# Side-chain substitutions in a minibinder against a Nonlabens secreted protein

The target was a putative secreted protein (Por secretion system target) from Nonlabens.

Target sequence: MKKITLLITYLFTIGLVQAQCSQPASNFGNNTVPNYDVSGDIDVVLNANNTVSVNLGNNFSTAAGPDVRIFLVDRGTLTDSQLTVPNNFLNSPRIEIGLVSSFSGASSYTAALPNNVSIADYQTVFFYCLQFNQFWDFGSFTTIDSSNCTLSNELIEKTEFSIAPNPAVNDLTIQSNSATAIQSVSIYNILGKEVYSRKGNVEERISIQDLQDGAYFVRITDEENSMSTIKLLKKS

Starting binder sequence: SEIAKKFKESLEEYREKAESGDIENYELDEQALQGVLNLIDEYLANADPNDKELIKELKELAKKFEEVKQELKEKYEEANQ

Predicted structure:
């Protein structure tokens, strides 16, 4: 009992450190058609491996639509009214985060931050349908200054892994920005039970087809015995 | 019009999926098809009432998207019986 409790506490502590460069997005509701309103908890996260995540909470909701994608946008001096105009969005610097795969409930989308792009220039989260050039919605977040997001890498320096897609349906892929090899991968449910384990010869693509929908923690140990812990959302 | 052309291109993509029985991504495809129908409804609500040809064309497209959506649903239900 005490050993299991300590492990659960350790996992939660590591998870908190990984999310330290997180900013909530707010001020959605910028489309005059109310059904398009994005609502719920939305967080923008700069990850240690130079990736950016947009995390949608359990209370997330927006209108269903074709080819709706999430972007971070440098709006410059454009007003909210100007941002609703397709050409102003299309001409703004932007980072595509992912294709929306569920229009309600919890999900997470992750993309690599392009080289020569400063995340500090981005203050706007956009939902946009590229196929029909259709504005969906946007909100704002306090810019993430990567100089203030220096992880205490001396404690968890090797958080160089990410997983995609997240949310995942049947499979996930472990992504690395370095030549660091994976020594082992474990997946735990929220009660701390190990539901997947692979040591040695770890494949970067992992089937999670048999997992129930919900939240999980993915623990990746690299060849240098550094550990990364990543929250996984499984859905069907 | 230009928007009608975009809807026709999208319709053909989904028609091909329905004809071939491609249900691998059914949940996402069903949501996307419902989204297209919602977009058509928005264009109809904002259309110039005197543009009778556009209104007729959008209504015809909506019917065709409903048919494709129904065909995909039937293929999905058959595969999952």
């Amino acid at each position: 009992m005490k050993k299991i409790t300590l492990l659960i506490t350790y996992l939660f502590t590591i998870g908190l450190v990984q999310a330290q460069c997180s900013q909530p997005a707010s001020n959605f509701g910028n489309n005059t058609v109310p059904n398009y309103d994005v609502s719920g908890d939305i967080d923008v996260v700069l990850n240690a491996n130079n990736t950016v995540s947009v995390n949608l909470g359990n209370n997330f909701s927006t209108a269903a639509g074709p080819d709706v994608r999430i972007f971070l946008v440098d709006r410059g001096t454009l007003t909210d009214s100007q941002l609703t105009v397709p050409n102003n969005f299309l001409n703004s610097p932007r980072i595509e985060i992912g294709l929306v795969s569920s229009f309600s409930g919890a999900s997470s989308y992750t993309a690599a931050l392009p080289n020569n792009v400063s995340i500090a220039d981005y203050q706007t989260v956009f939902f946009y349908c590229l196929q029909f050039n259709q504005f969906w919605d946007f909100g704002s977040f306090t810019t993430i200054d990567s100089s203030n997001c220096t992880l205490s890498n001396e404690l968890i320096e090797k958080t160089e892994f990410s997983i995609a897609p997240n949310p995942a349906v049947n499979d996930l892929t472990i992504q690395s920005n370095s030549a660091t090899a994976i020594q082992s991968v474990s997946i735990y449910n929220i009660l701390g039970k190990e539901v997947y384990s692979r040591k040695g010869n770890v494949e970067e693509r992992i089937s999670i087809q048999d997992l129930q929908d919900g939240a999980y923690f993915v623990r990746i140990t690299d060849e240098e015995n550094s550990m990364s812990t990543i929250k996984l959302l499984k859905k069907s | 019009s230009e928007i009608a052309k975009k809807f026709k291109e999208s319709l053909e993509e989904y028609r091909e999926k329905a004809e071939s029985g491609d249900i691998e991504n059914y949940e996402l495809d069903e949501q996307a098809l419902q989204g297209v129908l919602n977009l058509i409804d928005e264009y109809l609500a904002n259309a110039d009432p005197n543009d009778k040809e556009l209104i007729k064309e959008l209504k015809e497209l909506a019917k065709k998207f409903e048919e494709v959506k129904q065909e995909l649903k039937e293929k999905y239900e058959e595969a999952n019986q």

All structures and effects described here were computed from models of the interface, not measured.

1. Here S10E, Q31K and A32I together lowered predicted binding relative to the starting binder, the first template. Ser10 of helix 1 had grazed target Gln131 and Phe132, while Gln31 and Ala32 of helix 2 had rested on target Phe103 and Pro66, respectively. The mutant could not be placed reliably, and no single substitution could be blamed.

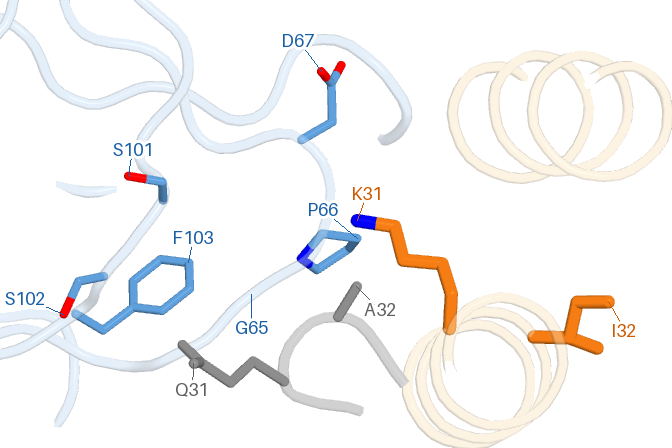
A32I and Q31K overlaid on the template's pose near target Gly65, Pro66 and Phe103, with old side chains gray, new ones orange and target residues blue. Only one of the repeated predictions is pictured each time, with dashes for its possible hydrogen bonds; the text follows the consensus of the predictions, so the two can differ.

2. The E27F mutant showed reduced binding in the prediction. Glu27 of helix 2 had made no lasting contact with the target, and the phenylalanine version had no dependable pose, so contacts did not explain the decline.

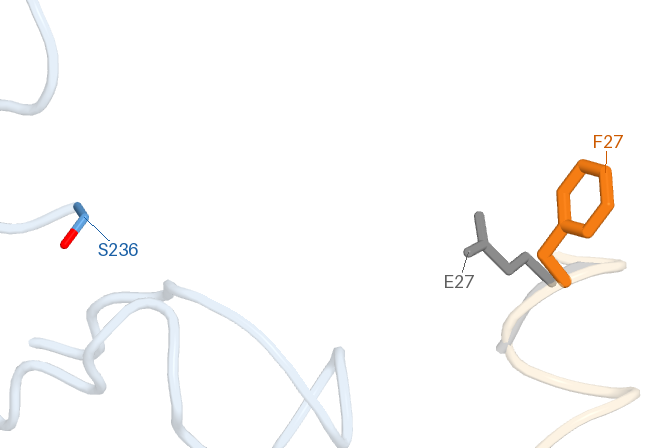
E27F with target Ser236.

3. With F7V, modelled binding got worse. Phe7 of helix 1 had lain against Phe132, in a target loop, and with valine the binder's placement became uncertain. The smaller side chain probably could not replace the contact between aromatic rings.

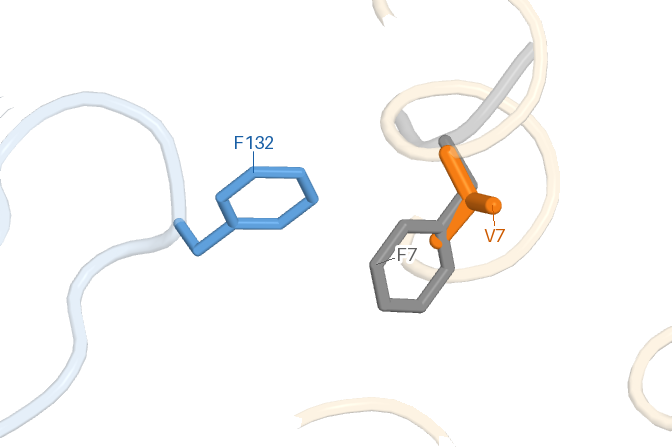
F7V with target Phe132.

4. The binder bearing E42W was predicted to stick less well than the template. Glu42 of helix 2 had leaned on target Tyr36 and formed a hydrogen bond with it. No trustworthy complex emerged with tryptophan, which is bulkier and cannot accept a hydrogen bond as a carboxylate does.

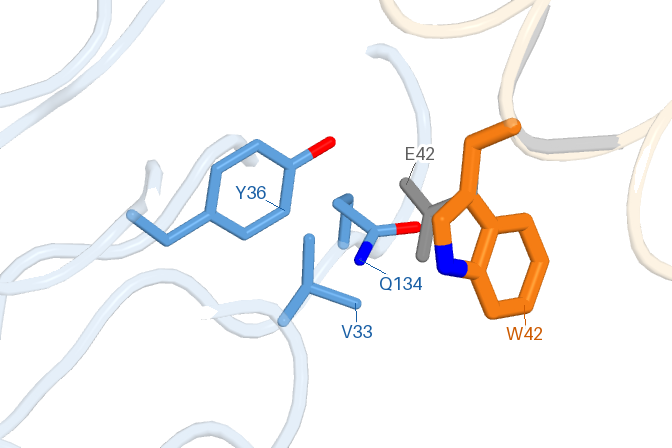
E42W overlaid on the template's pose, with target Val33, Tyr36 and Gln134.

5. Carrying K6W, G35M and E42I, the binder was expected to attach less firmly. Lys6 of helix 1 had touched target Phe132, Gly35 of helix 2 had skimmed the target's Ala64–Pro66 loop, and Glu42 had engaged target Tyr36. The new pose was unresolved. Crowding at position 35 or the loss of a polar side chain might have contributed.

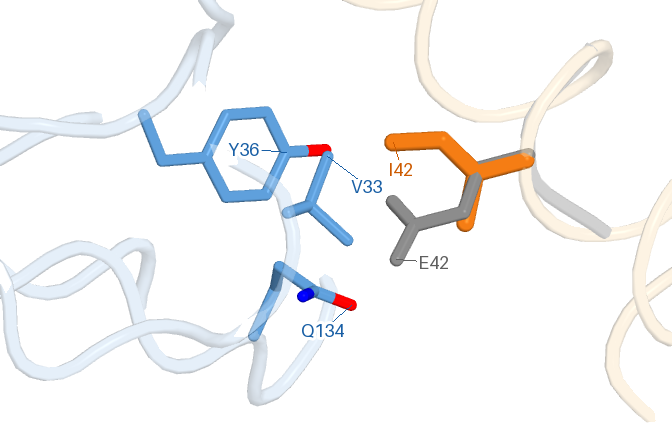
E42I overlaid on the template's pose, with target Val33, Tyr36 and Gln134.

6. Here E13T weakened computed binding and left the pose in doubt. Glu13 of helix 1 had only brushed target Gln131, so contacts offered little explanation. Threonine removed a charge and is generally less suited to helices.

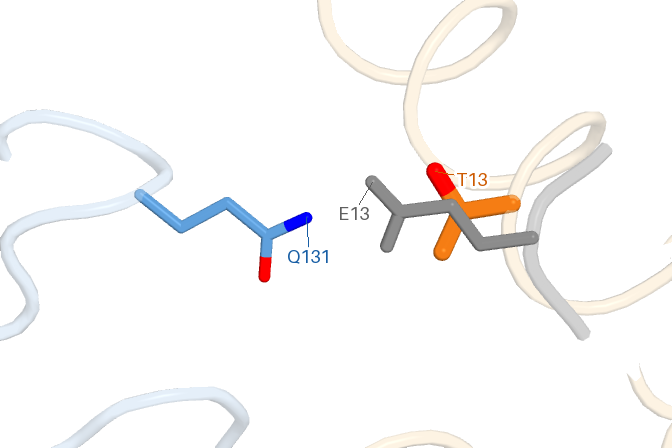
E13T with target Gln131.

7. The V36A mutant showed poorer predicted binding. Val36 of helix 2 had sat against the ring of target Pro66. The alanine version found no convincing position, perhaps because a lone methyl group covered too little of that nonpolar surface.

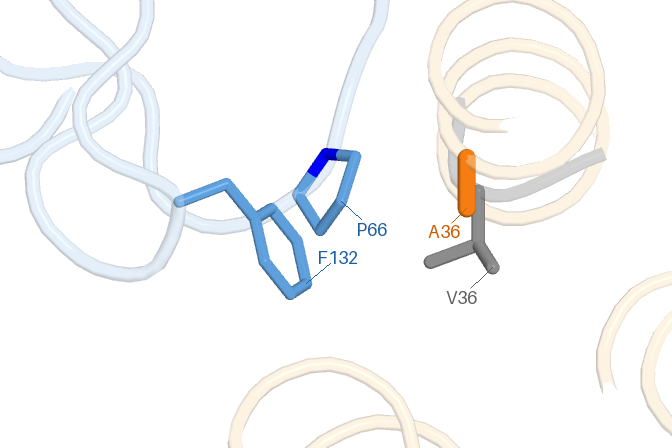
V36A with target Pro66 and Phe132.

8. When I3E, E13D and A32L were combined, modelled binding worsened. Ile3 and Glu13 of helix 1 had lightly touched target Phe132 and Gln131, respectively, and Ala32 had met target Pro66. A carboxylate beside an aromatic ring was a plausible liability, but the pose was unreliable and the effects inseparable.

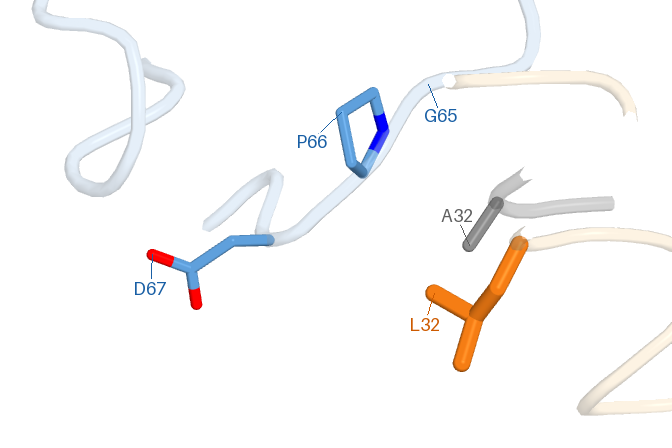
A32L overlaid on the template's pose, with target Gly65, Pro66 and Asp67.

9. The binder bearing F7I, L28Y and Q31Y was predicted to hold less well than the template. Phe7 had contacted target Phe132, while Leu28 and Gln31 of helix 2 had met target Ser101 and Phe103, respectively. No clear binding mode remained. Losing the ring at position 7 could have sufficed, although the tyrosines were not tested separately.

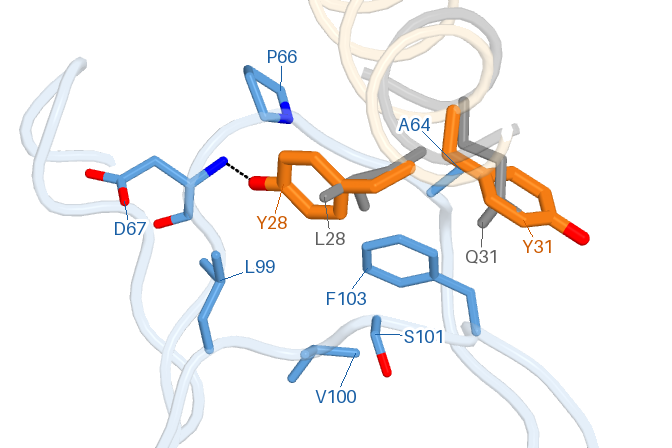
L28Y and Q31Y with target Ala64, Pro66, Ser101 and Phe103.

10. Carrying K6V, F7L and Y43T, the binder was expected to grip more weakly, and its position was uncertain. Lys6 and Phe7 had both rested on target Phe132, and Tyr43 of helix 2 had grazed target Gln134. Each replacement was smaller, possibly leaving this region poorly covered.

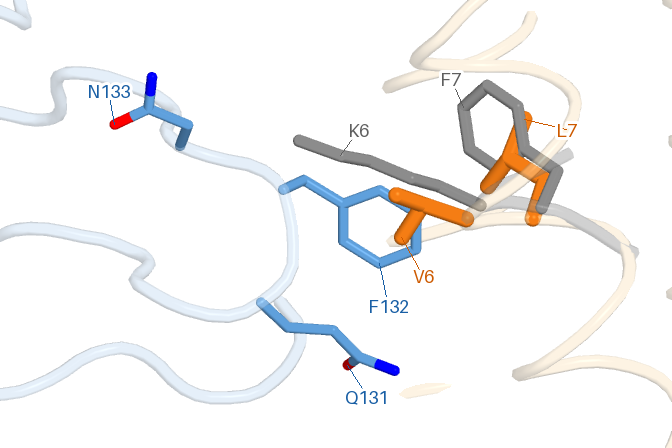
K6V and F7L overlaid on the template's pose, with target Gln131, Phe132 and Asn133.

11. Here L39W kept predicted binding about steady. Leu39 of helix 2 had contacted target Pro66, Phe132 and Gln134. Tryptophan retained these, reached target Trp136 and Tyr36, and formed a hydrogen bond with the latter. Binder Ser10 gained contact with target Phe132, Leu28 with target Phe103, and Glu13 a hydrogen bond to target Gln131, but Glu42 lost its bond to target Tyr36. The broader contact brought no clear advantage, and the template was unchanged.

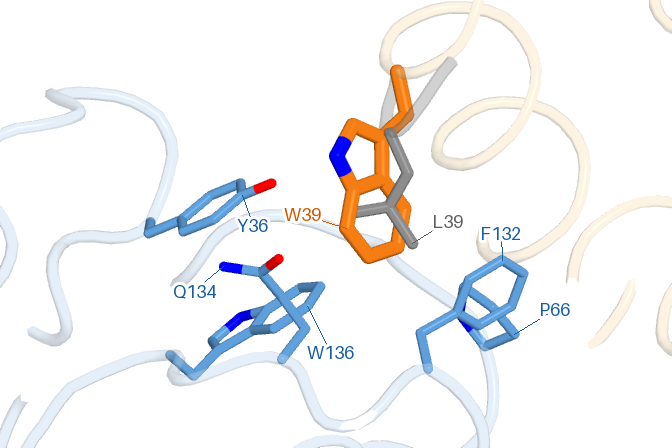
L39W with target Tyr36, Pro66, Phe132, Gln134 and Trp136.

12. The L39I mutant showed greatly improved binding in the prediction. Isoleucine kept leucine's contacts with target Pro66, Phe132 and Gln134 and added Trp136, on a target strand. Binder Tyr43 formed a hydrogen bond to the backbone of target Phe132, and Ser10 settled against that residue. Binder Gln31 moved from target Phe103 to Ala64, while Glu42 lost its hydrogen bond to target Tyr36. Since tryptophan had also reached Trp136, the gain probably came from isoleucine's compact, β-branched shape seating the helix better. This mutant became the template.

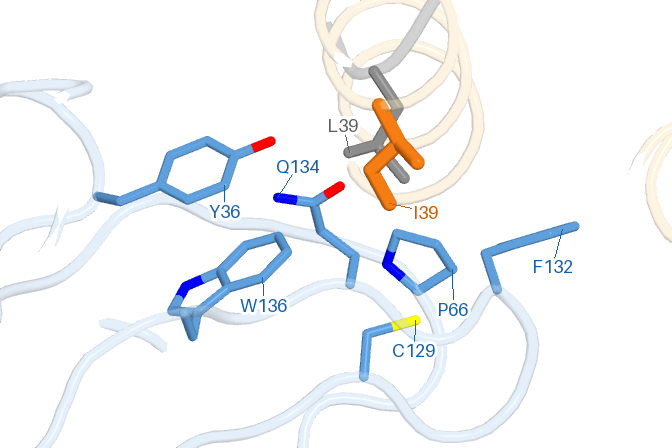
L39I with target Pro66, Phe132, Gln134 and Trp136.

13. With I3M, F7L and G35A, modelled binding got much worse. Met3 and Leu7 still met target Phe132, as Ile3 and Phe7 had in the template. Ala35, like glycine, skimmed the target's Ala64–Pro66 loop, and it also brushed target Tyr36 and Trp136. Although binder Glu42 gained a hydrogen bond to target Gln134, Ile39 lost target Pro66 and Trp136, and Ser10 lost target Phe132. The added methyl may have propped the helix away, but its effect was not isolated.

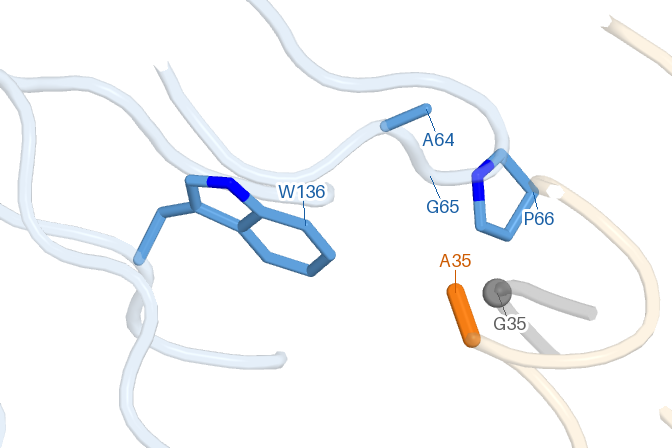
G35A with target Ala64, Gly65, Pro66 and Trp136.

14. The binder bearing G35L was predicted to stick far less well than the template. Gly35 had lain just against target Ala64, Gly65 and Pro66, and with leucine no credible pose was found. Together with the alanine and methionine mutants, this suggested that glycine's slight contact reflected a close approach with little room for a side chain.

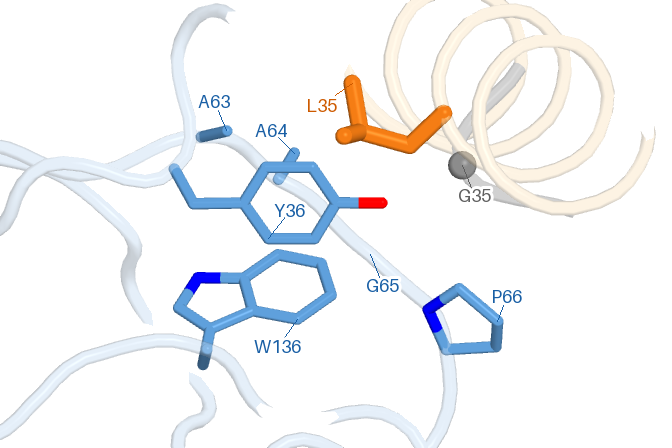
G35L with target Tyr36, Ala64, Gly65, Pro66 and Trp136.

15. Carrying I3H, the binder was expected to attach much less firmly. Ile3 had rested on target Phe132, whereas the histidine version could not be positioned with confidence. A polar imidazole was presumably a poor replacement for hydrocarbon against that ring.

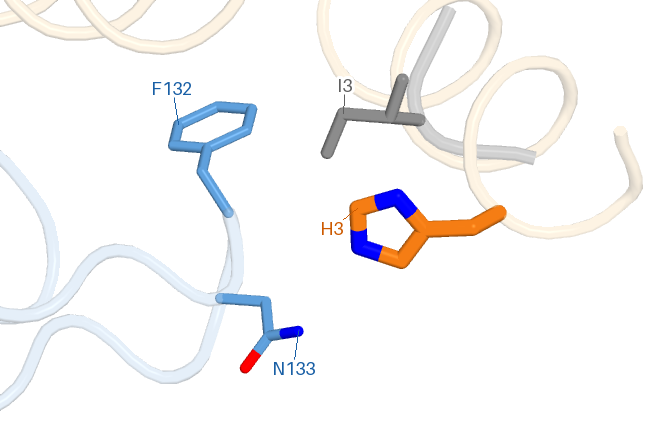
I3H overlaid on the template's pose, with target Phe132 and Asn133.

16. Here V36L sharply lowered computed binding. Leucine touched target Pro66 and Phe132, as valine had in the template, and binder Glu42 gained contact with target Gln134. However, binder Ala32 parted from target Pro66 and Ser10 from target Phe132, suggesting that the longer side chain displaced its neighbours.

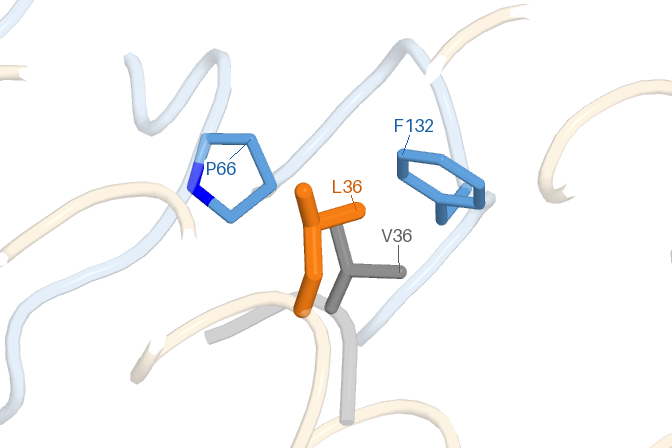
V36L with target Pro66 and Phe132.

17. The V36F mutant showed greatly reduced binding in the model. Phenylalanine also kept valine's partners, target Pro66 and Phe132, and binder Lys6 gained a hydrogen bond to the backbone of target Gln131. Yet binder Ala32 and Ser10 lost the same contacts as before, and Ile39 lost target Gln134. With alanine apparently too small and both larger residues too bulky, the site seemed sized for valine.

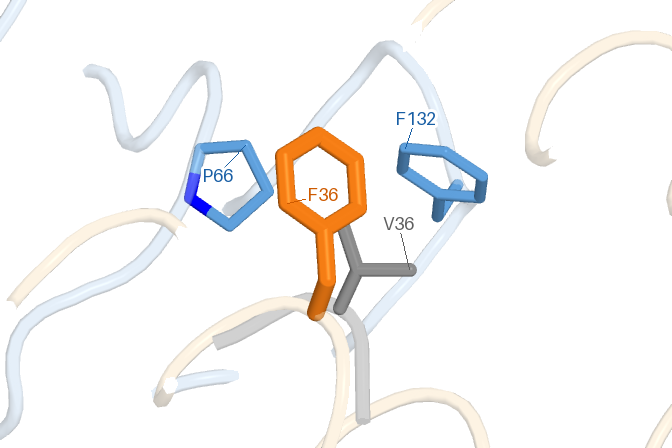
V36F with target Pro66 and Phe132.

18. When L28Q, A32I and N50D were combined, predicted binding got better. Ile32 extended alanine's contact with target Pro66 to Gly65 and Phe103. Gln28, like Leu28 in the template, only grazed target Ser101, and neither Asn50 nor Asp50, in a binder loop, made steady contact. Binder Glu42 gained contact with target Tyr36, while Ser10 and Val36 lost target Phe132. The wider nonpolar coverage by Ile32 was the likeliest cause, but it was never isolated, and mutant 1 had carried it with different partners and a poorer outcome. All three substitutions were retained.

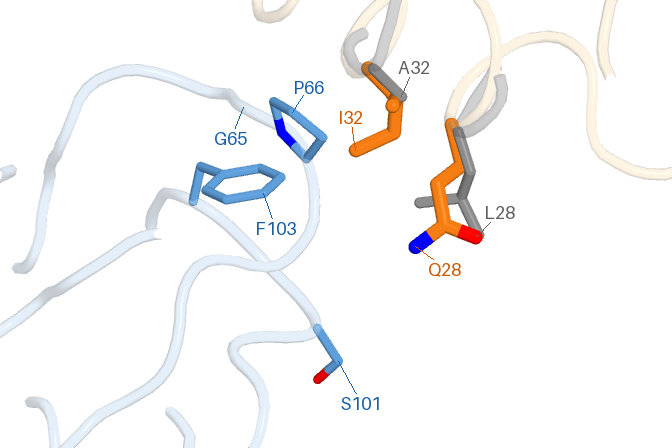
A32I and L28Q with target Gly65, Pro66, Ser101 and Phe103.

Mutant 18, carrying L28Q, A32I, L39I and N50D, was the best design overall. Its interface was modelled with confidence, and its predicted binding far exceeded that of the starting binder.

Final binder sequence: SEIAKKFKESLEEYREKAESGDIENYEQDEQILQGVLNIIDEYLANADPDDKELIKELKELAKKFEEVKQELKEKYEEANQ

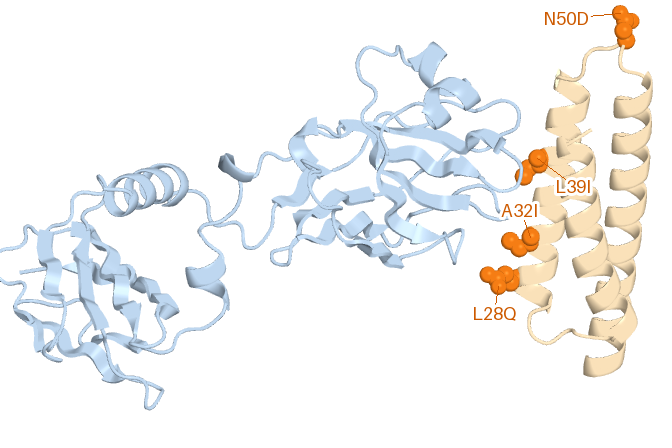
The final complex, with the target pale blue, the binder pale orange and side chains that differ from the start as orange spheres.

The predictions favored closely fitted nonpolar side chains around target Pro66 and Phe132. On helix 1, Ile3, Phe7 and the long side chain of Lys6 covered target Phe132. On helix 2, isoleucine was preferred at position 39, where it bridged target Pro66, Phe132, Gln134 and Trp136. Valine suited position 36 against target Pro66, and, less certainly, isoleucine suited position 32 against target Gly65, Pro66 and Phe103. Polar residues completed the interface: binder Gln31 lay against target Ala64, Glu42 against target Pro34 and Tyr36, and Tyr43 formed a hydrogen bond with the backbone of target Phe132.

The models argued against adding a side chain at position 35, resizing Val36, making position 3 polar, removing the ring at position 7, or replacing Glu42 with a hydrophobic residue. They also disfavored E13T and E27F, for reasons the contacts did not reveal. Extra bulk or a new hydrogen bond did not by itself improve predicted binding, and shape appeared to matter more.